# Reading a nanobody interface on an ABM domain, substitution by substitution

How does a binder grip a surface where small nonpolar side chains lie among charged ones? This site on an ABM domain-containing protein offers alanine, proline and tyrosine on its helices, with acids and arginines close by. A nanobody has to cover the nonpolar patches while accommodating those charges.

Target sequence: MAKTSVTYVVSFEIRPGQEARFRAALDPVLDAMRDEDSFVSSALGRDAANENRFLLHETWSDEDDVTNVQLKRPYRDAMNAALDEILARPREVTVWRPLRSDG

Starting nanobody: EVQLVESGGGLVQAGGSLRLSCAASGFTSSKYVTYWYRQAPGKEREWVAAILSNGDTYYADSVKGRFTISRDNSKNTVYLQMNSLKPEDTAVYYCNVVEFPNKKKVDNYWGQGTQVTVSS

In silico complex, binder last:
């Protein structure tokens, strides 16, 4: 069975003053993702030039698993509902093939 | 079945303190997050604070530095210590617990609320 690794780069822009709520909604999902068999890594950062922008870099070993299973995990539901109130605009997602990771 | 009981609300003068409790029973997992929300008359429900399963805490700007959320795992109870209370803190306070018993299931529980009234 061939699996395709994938990296998603997710950009968030939040409404001012919402960082604590954003983290409270997102971090439980990041914690749950670590236990998934296809999870490889994640990194969350705040834009150094814009305190209301965040970037999540996440890598998975099985793109089909993400599309068919991970995005439908019920532990994402509370976060997704909260983000509707927190985000200034819809999150942006770009899709990448991981080539090298050093850590 | 999971049940949540909030307590510790009441009437207090501005500048005073209260400690709210959210006692939970019936959990099947140690992986849960507790949120406090509040709702003042005529206003939308507002997120106040959170404590994650790893112990990380987060606070709304309006309460940061005055409120402290904490957990006692031996009693399955989360506390919200509210200091330097202001009349604008007057609201019904709700605890919300989200439990992750496994990857396929999430359970979301709400308490009935406890009234906090801060008089000037």
């Amino acid at each position: 069975m061939a699996k395709t690794s994938v990296t998603y780069v997710v950009s968030f822009e939040i409404r001012p003053g919402q960082e604590a709520r954003f983290r409270a909604a997102l971090d439980p999902v990041l914690d749950a993702m670590r236990d998934e068999d296809s999870f490889v890594s994640s990194a969350l950062g705040r834009d150094a030039a814009n305190e209301n922008r965040f970037l999540l870099h996440e890598t998975w070993s099985d793109e089909d698993d993400v599309t068919n299973v991970q995005l439908k995990r019920p532990y994402r539901d509370a976060m997704n509902a909260a983000l509707d109130e927190i985000l200034a605009r819809p999150r942006e997602v770009t899709v990448w093939r991981p080539l090298r990771s050093d850590g | 079945e999971v049940q949540l009981v909030e307590s510790g609300g009441g009437l207090v003068q501005a500048g005073g303190s209260l400690r709210l409790s959210c006692a939970a029973s019936g959990f099947t997992s140690s992986k849960y997050v507790t949120y406090w929300y509040r709702q003042a008359p005529g206003k939308e429900r507002e997120w106040v604070a959170a404590i994650l399963s790893n112990g990380d805490t987060y606070y709304a700007d309006s309460v940061k530095g005055r409120f402290t959320i904490s957990r006692d795992n031996s009693k399955n109870t989360v506390y919200l210590q509210m200091n330097s209370l202001k009349p604008e803190d007057t609201a019904v306070y709700y605890c919300n617990v989200v439990e992750f018993p496994n990857k396929k299931k999430v359970d979301n529980y709400w308490g009935q609320g406890t009234q906090v009234t801060v008089s000037s």

All structures and binding outcomes here come from computation, not from measurement. Residues are numbered sequentially along each chain, without an antibody numbering scheme. Substitutions are always in the nanobody. Each candidate is compared with the parent sequence, the best design so far, and its substitutions are carried forward only if it ranks better.

## Candidate 1

Q: Leu52 in CDR2 rests against target Asp27 and Pro28, while Val98 in CDR3 has no lasting contact. What does L52Y/V98L do?

A: Predicted affinity decreases sharply, and no reliable binding pose emerges. Tyrosine may fit poorly where leucine sat, though this pair alone cannot assign blame.

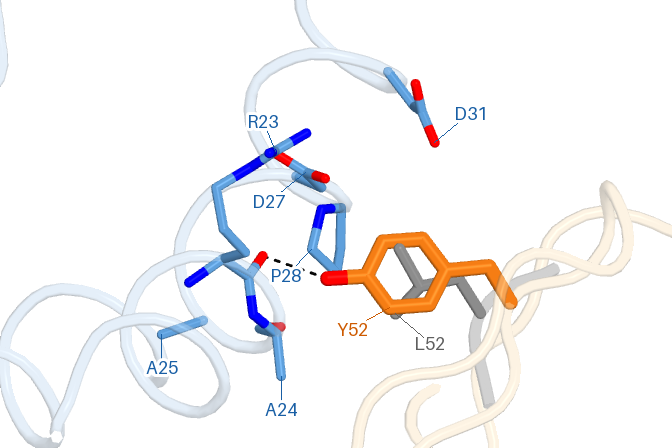
L52Y near target Asp27 and Pro28, with the old side chain gray, the new one orange and target residues blue. In every panel, a dashed line is a polar contact in that particular model; some don't hold up in repeat predictions, and the text doesn't count them.

## Candidate 2

Q: Tyr58 in CDR2 lies on target Ala20, Arg23 and Ala24 and hydrogen-bonds to Asp27. Lys103 in CDR3 touches target Arg73, pairs with Glu36 and hydrogen-bonds to the Asp35 backbone. How does Y58Q/K103N fare?

A: It ranks far worse, with no dependable model of the complex. Giving up an aromatic face and a positive charge together probably weakens both ends of the interface.

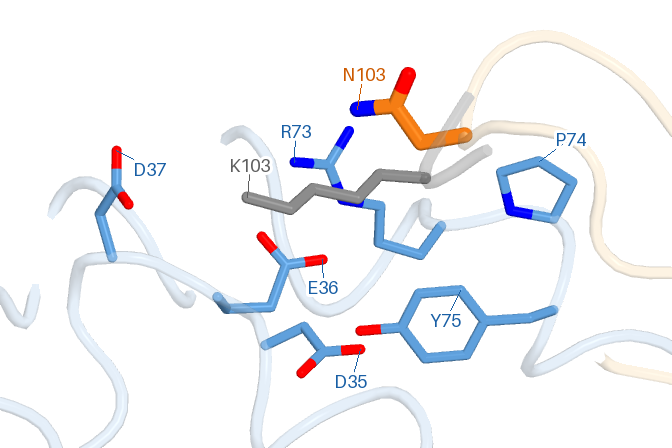
K103N laid onto the parent's pose, near target Asp35, Glu36 and Arg73.

## Candidate 3

Q: Asp56 in CDR2 sits near the like charge of target Asp27, and Lys104 in CDR3 grazes target Arg73 and Pro74. What follows from D56S/K104E?

A: The pair is predicted to be helpful and becomes the parent sequence. Ser56 makes no persistent contact, and Glu104 still only grazes the same residues. Less repulsion near target Asp27, near Arg73 or near both is a plausible reason.

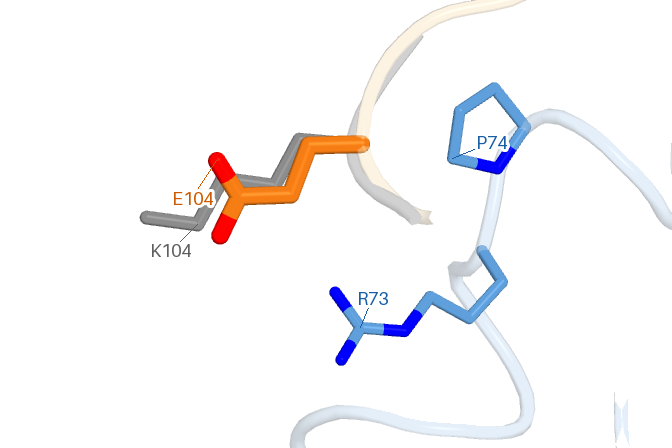
K104E beside target Arg73 and Pro74.

## Candidate 4

Q: Tyr35 in CDR1 covers target Ala24 and hydrogen-bonds to its backbone. Val106 in CDR3 meets target Pro74 and Tyr75. What happens with Y35M/V106W?

A: This candidate is predicted to bind much more weakly, and its placement is uncertain. Methionine cannot supply tyrosine's hydroxyl, and tryptophan may crowd the space valine fills.

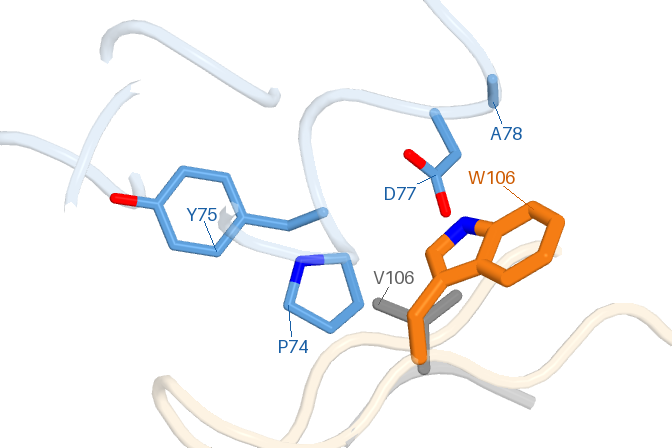
V106W near target Pro74, Tyr75 and Ala78.

## Candidate 5

Q: Y35N/L52E changes the tyrosine on target Ala24 and the leucine on target Asp27 and Pro28. What is the effect?

A: A large drop in affinity is predicted, without a trustworthy pose. Asparagine is probably too short to reach as tyrosine does, while glutamate would bring negative charge toward target Asp27.

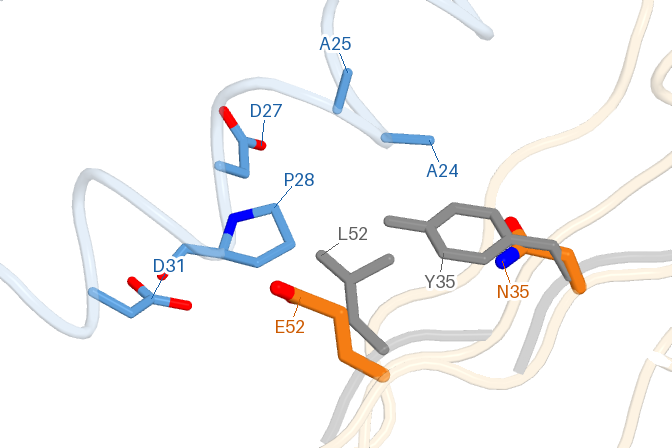
Y35N/L52E near target Ala24, Asp27 and Pro28.

## Candidate 6

Q: Neither Ser53 in CDR2 nor Val98 in CDR3 keeps steady contact with the target. How does S53A/V98L compare?

A: It is expected to enhance affinity, and both substitutions are kept. Ala53 stays off the target, while the longer Leu98 just reaches target Ala78. That small nonpolar contact may help, although Ala53 could contribute indirectly. Since V98L is tolerated here, L52Y is the likelier problem in candidate 1.

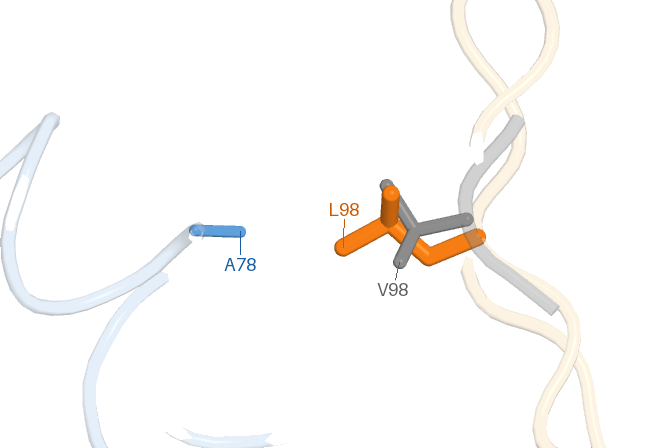
V98L beside target Ala78.

## Candidate 7

Q: In CDR3, Phe100 leans on target Tyr75, and Val106 on target Pro74 and Tyr75. What comes of F100M/V106M?

A: The exchange is predicted to be harmless but no improvement, so the parent stays. Met100 touches target Ala32 and Tyr75, Met106 keeps valine's partners, and Leu98 settles against target Ala78. Flexible nonpolar side chains seem able to cover this patch about equally well.

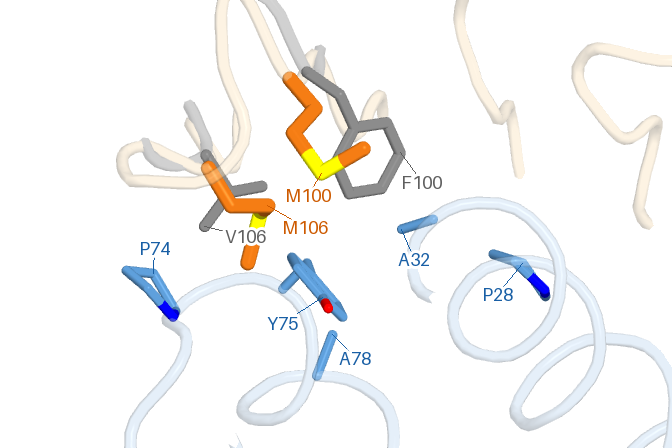
F100M/V106M near target Ala32, Pro74 and Tyr75.

## Candidate 8

Q: Glu104 brushes target Arg73 and Pro74, and its CDR3 neighbor Lys105 brushes target Pro74. Does E104Y/K105R change the picture?

A: Predicted affinity decreases. Tyr104 lies against target Arg73, while Arg105 has no stable contact. The new packing may not make up for removing a negative charge near that arginine.

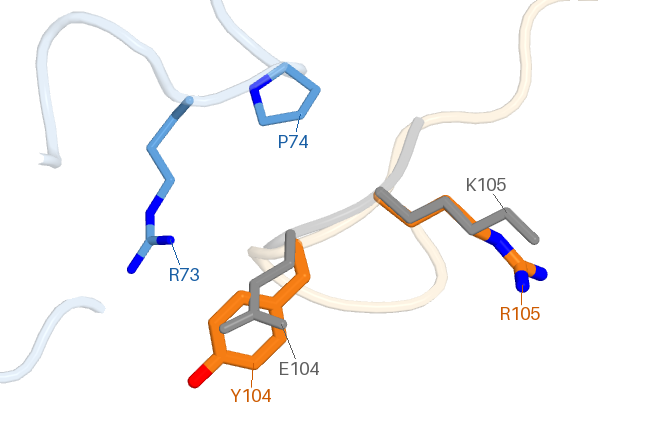
E104Y/K105R beside target Arg73 and Pro74.

## Candidate 9

Q: Lys31 in CDR1 forms a salt bridge with target Asp35. Lys103 forms one with target Glu36 but also lies against the positive Arg73. How does K31N/K103Y rank?

A: It ranks worse. Asn31 loses touch with the target, whereas Tyr103 spreads over target Asp35, Glu36, Arg73 and Tyr75, and Leu98 meets target Ala78. Broader packing apparently does not replace charge pairing along this acidic stretch, though the lysines' separate roles are unresolved.

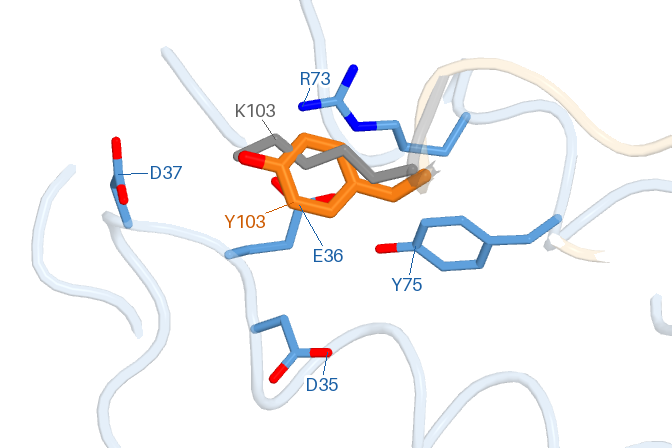
K103Y among target Asp35, Glu36, Arg73 and Tyr75.

## Candidate 10

Q: Tyr35 bonds to the backbone of target Ala24, and Glu104 lightly touches target Arg73 and Pro74. What about Y35R/E104P?

A: The combination is predicted to be very harmful, and no convincing complex forms. Arginine would put a charge on a nonpolar patch, while proline removes an acid and constrains CDR3.

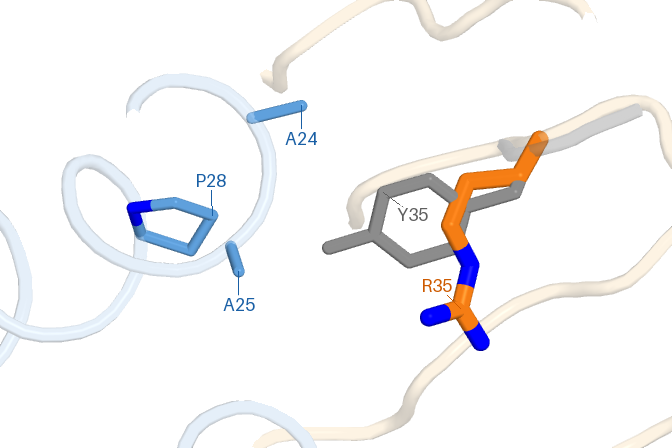
Y35R laid onto the parent's pose, near target Ala24, Ala25 and Pro28.

## Candidate 11

Q: Tyr35 and Tyr58 both cover target Ala24, hydrogen-bonding to its backbone and to target Asp27, respectively. Where does Y35K/Y58Q land?

A: It ranks far worse than the parent, with no well-defined pose. Lysine and glutamine can donate hydrogen bonds, but presumably lack the rigid, flat surface that suits this helix.

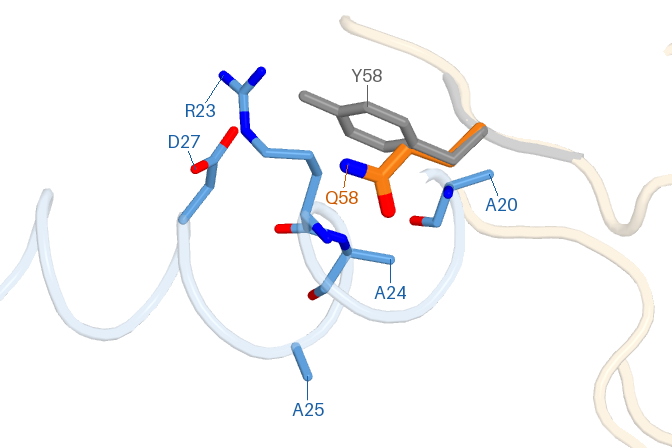
Y58Q laid onto the parent's pose, near target Ala20, Arg23, Ala24 and Asp27.

## Candidate 12

Q: With Tyr35 on target Ala24 and Leu52 on target Pro28, what does Y35Q/L52Q bring?

A: It is expected to reduce affinity greatly. Gln52 still meets target Pro28, but Gln35 makes no lasting contact. Elsewhere, Tyr58 gains packing on target Asp27, and Lys103 bonds to the target Asp35 backbone. These additions apparently cannot offset the lost tyrosine contact and a more polar partner for the proline.

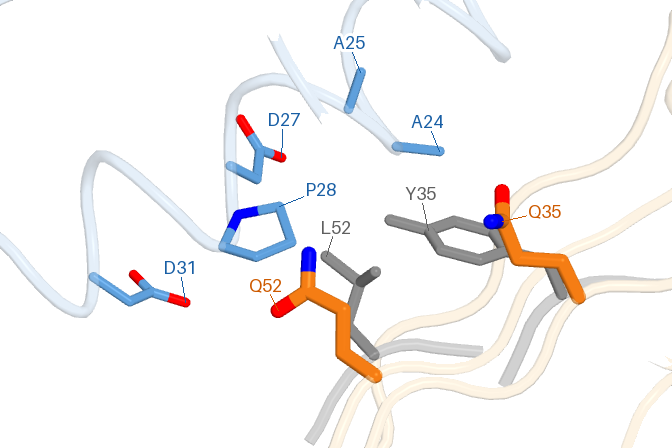
Y35Q/L52Q near target Ala24, Asp27 and Pro28.

## Candidate 13

Q: Leu52 sits on target Pro28, and Glu104 skims target Arg73 and Pro74. What is the result of L52T/E104P?

A: Much weaker binding is predicted. Thr52 hardly reaches target Pro28. Pro104 rests on target Arg73, but Lys103 loses both its contact with that arginine and its salt bridge to target Glu36. Thinner coverage of Pro28 and a reshaped CDR3 could each contribute.

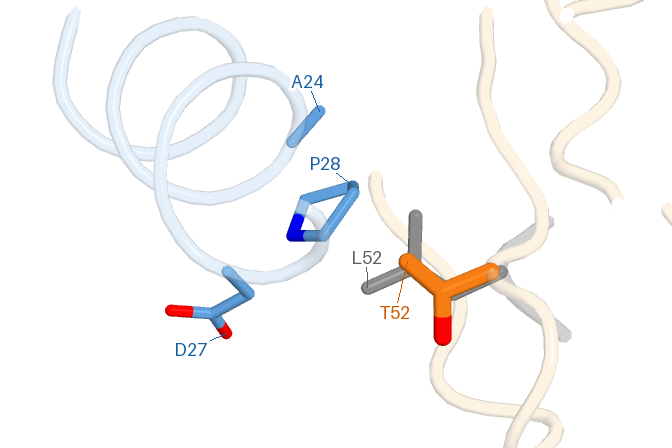
L52T near target Ala24, Asp27 and Pro28.

## Candidate 14

Q: Tyr58 spans target Ala20, Arg23, Ala24 and Asp27, while Glu104 borders target Arg73 and Pro74. How does Y58V/E104V do?

A: Predicted affinity decreases steeply, and the nanobody cannot be placed with confidence. Valine lacks both the reach and the hydroxyl of Tyr58, and at position 104 it offers the arginine no opposite charge.

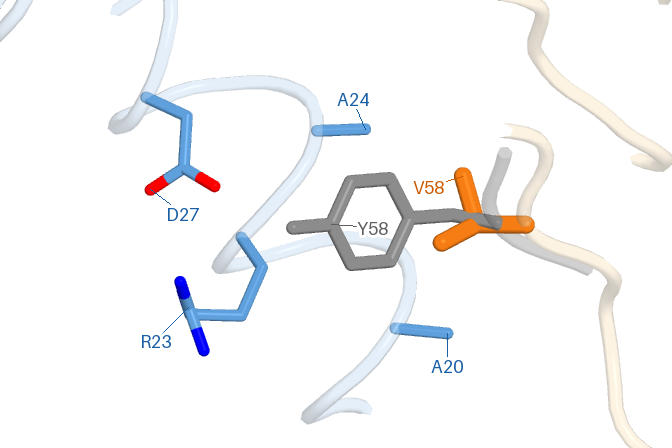
Y58V near target Ala20, Arg23, Ala24 and Asp27.

## Candidate 15

Q: In CDR3, Pro101 has no regular target contact, and Lys105 just grazes target Pro74. What does P101I/K105D do?

A: This candidate is predicted to bind more tightly and becomes the parent sequence. Ile101 stays off the target, and Asp105 still only grazes Pro74. Leu98 now rests on target Ala78, while Lys103 loses its salt bridge to target Glu36. The contacts do not clearly explain the gain; altered loop shape or less positive charge near target Arg73 may be involved.

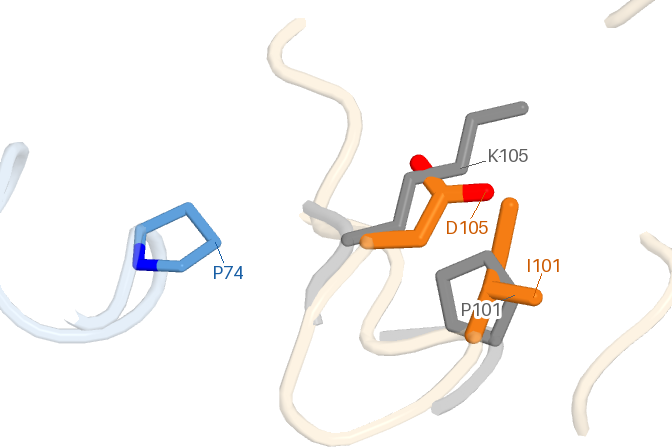
P101I/K105D, with target Pro74 shown.

## Candidate 16

Q: Tyr35 hydrogen-bonds to the target Ala24 backbone, and Tyr58 to target Asp27, each also packing on the helix. How does Y35W/Y58R turn out?

A: It ranks far worse. Trp35 only skims target Ala24, Ala25 and Ala78, without the backbone bond. Arg58 keeps tyrosine's packing partners and forms a salt bridge with target Asp27, but approaches the positive target Arg23. That repulsion and the looser fit at position 35 may outweigh the new bridge.

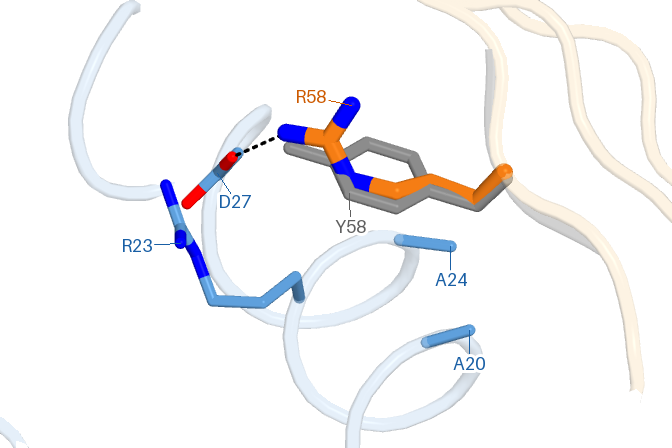
Y58R near target Ala20, Arg23, Ala24 and Asp27.

## Candidate 17

Q: Leu98 rests on target Ala78, and Val106 on target Pro74 and Tyr75. What is the effect of L98T/V106A?

A: The pair is predicted to be strongly harmful. Thr98 scarcely reaches target Ala78, although Ala106 keeps valine's partners. Phe100 picks up target Ala32, and Lys103 gains a salt bridge to target Asp37 and a backbone hydrogen bond with Arg73. Glu104, however, loses the salt bridge it makes with that arginine in the parent. The smaller side chains probably bury less nonpolar surface and let the loop shift.

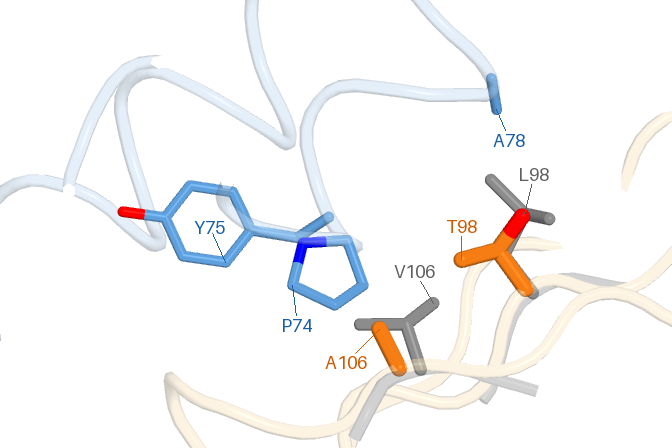
L98T/V106A near target Pro74, Tyr75 and Ala78.

## Candidate 18

Q: In CDR2, Ala50 lightly contacts target Ala24, and Asn54 lightly contacts target Asp31. What follows from A50F/N54R?

A: It is expected to reduce affinity severely, with no credible pose. Arginine could in principle pair with the aspartate, so crowding by phenylalanine is a reasonable but unconfirmed suspect.

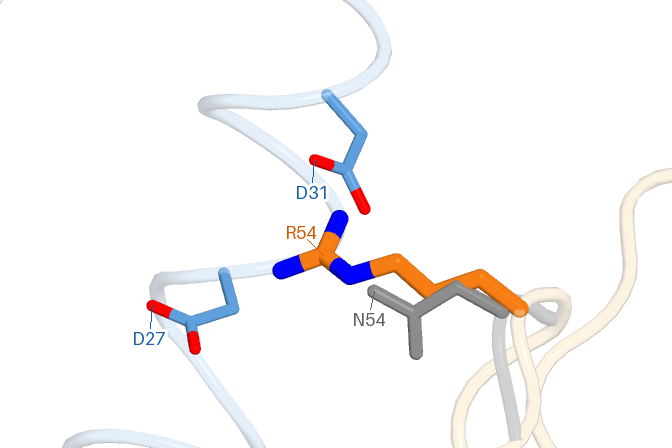
N54R laid onto the parent's pose, near target Asp27 and Asp31.

## The resulting design

Candidate 15 is the best overall. It carries S53A/D56S/V98L/P101I/K104E/K105D, ranks far better than the starting nanobody and has a confidently predicted interface.

Final sequence: EVQLVESGGGLVQAGGSLRLSCAASGFTSSKYVTYWYRQAPGKEREWVAAILANGSTYYADSVKGRFTISRDNSKNTVYLQMNSLKPEDTAVYYCNVLEFINKEDVDNYWGQGTQVTVSS

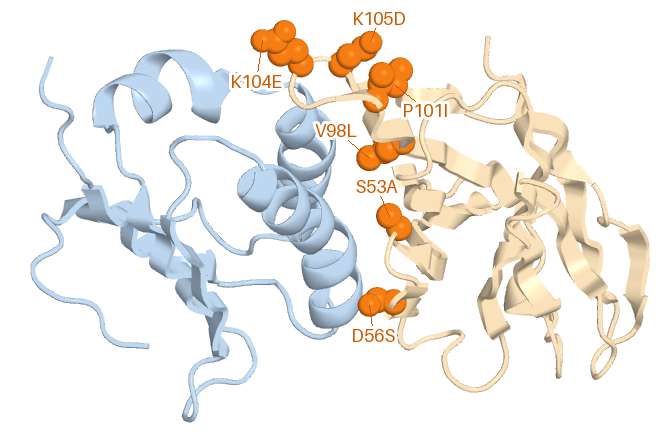
The whole final complex, with the target pale blue, the nanobody pale orange and side chains that differ from the start as orange spheres.

## What this target wants from a binder

On the target helix that includes Ala20 through Pro28, the predictions favor aromatic and nonpolar coverage. Tyr35 and Tyr58 combine flat rings with hydrogen bonds to the target's Ala24 backbone and Asp27. Framework Trp47 covers target Ala20, Arg21 and Ala24, while Val33, Leu52 and Phe100 meet target Pro28. Every candidate that replaces Tyr35, Leu52 or Tyr58 ranks far worse, although each also carries a second substitution.

Around target Pro74, Tyr75 and Ala78, the models favor nonpolar side chains of adequate size: Leu98, Phe100 and Val106, with methionine tolerated at the last two together.

At the edges, they favor matching local charge, with Lys31 facing target Asp35, Lys103 near target Glu36, Glu104 facing target Arg73, and a neutral residue at position 56 beside target Asp27. They argue against replacing the interface tyrosines, shrinking positions 98 and 106 together, and probably adding bulk at position 50. A new contact or salt bridge does not by itself improve predicted affinity if the surrounding fit suffers.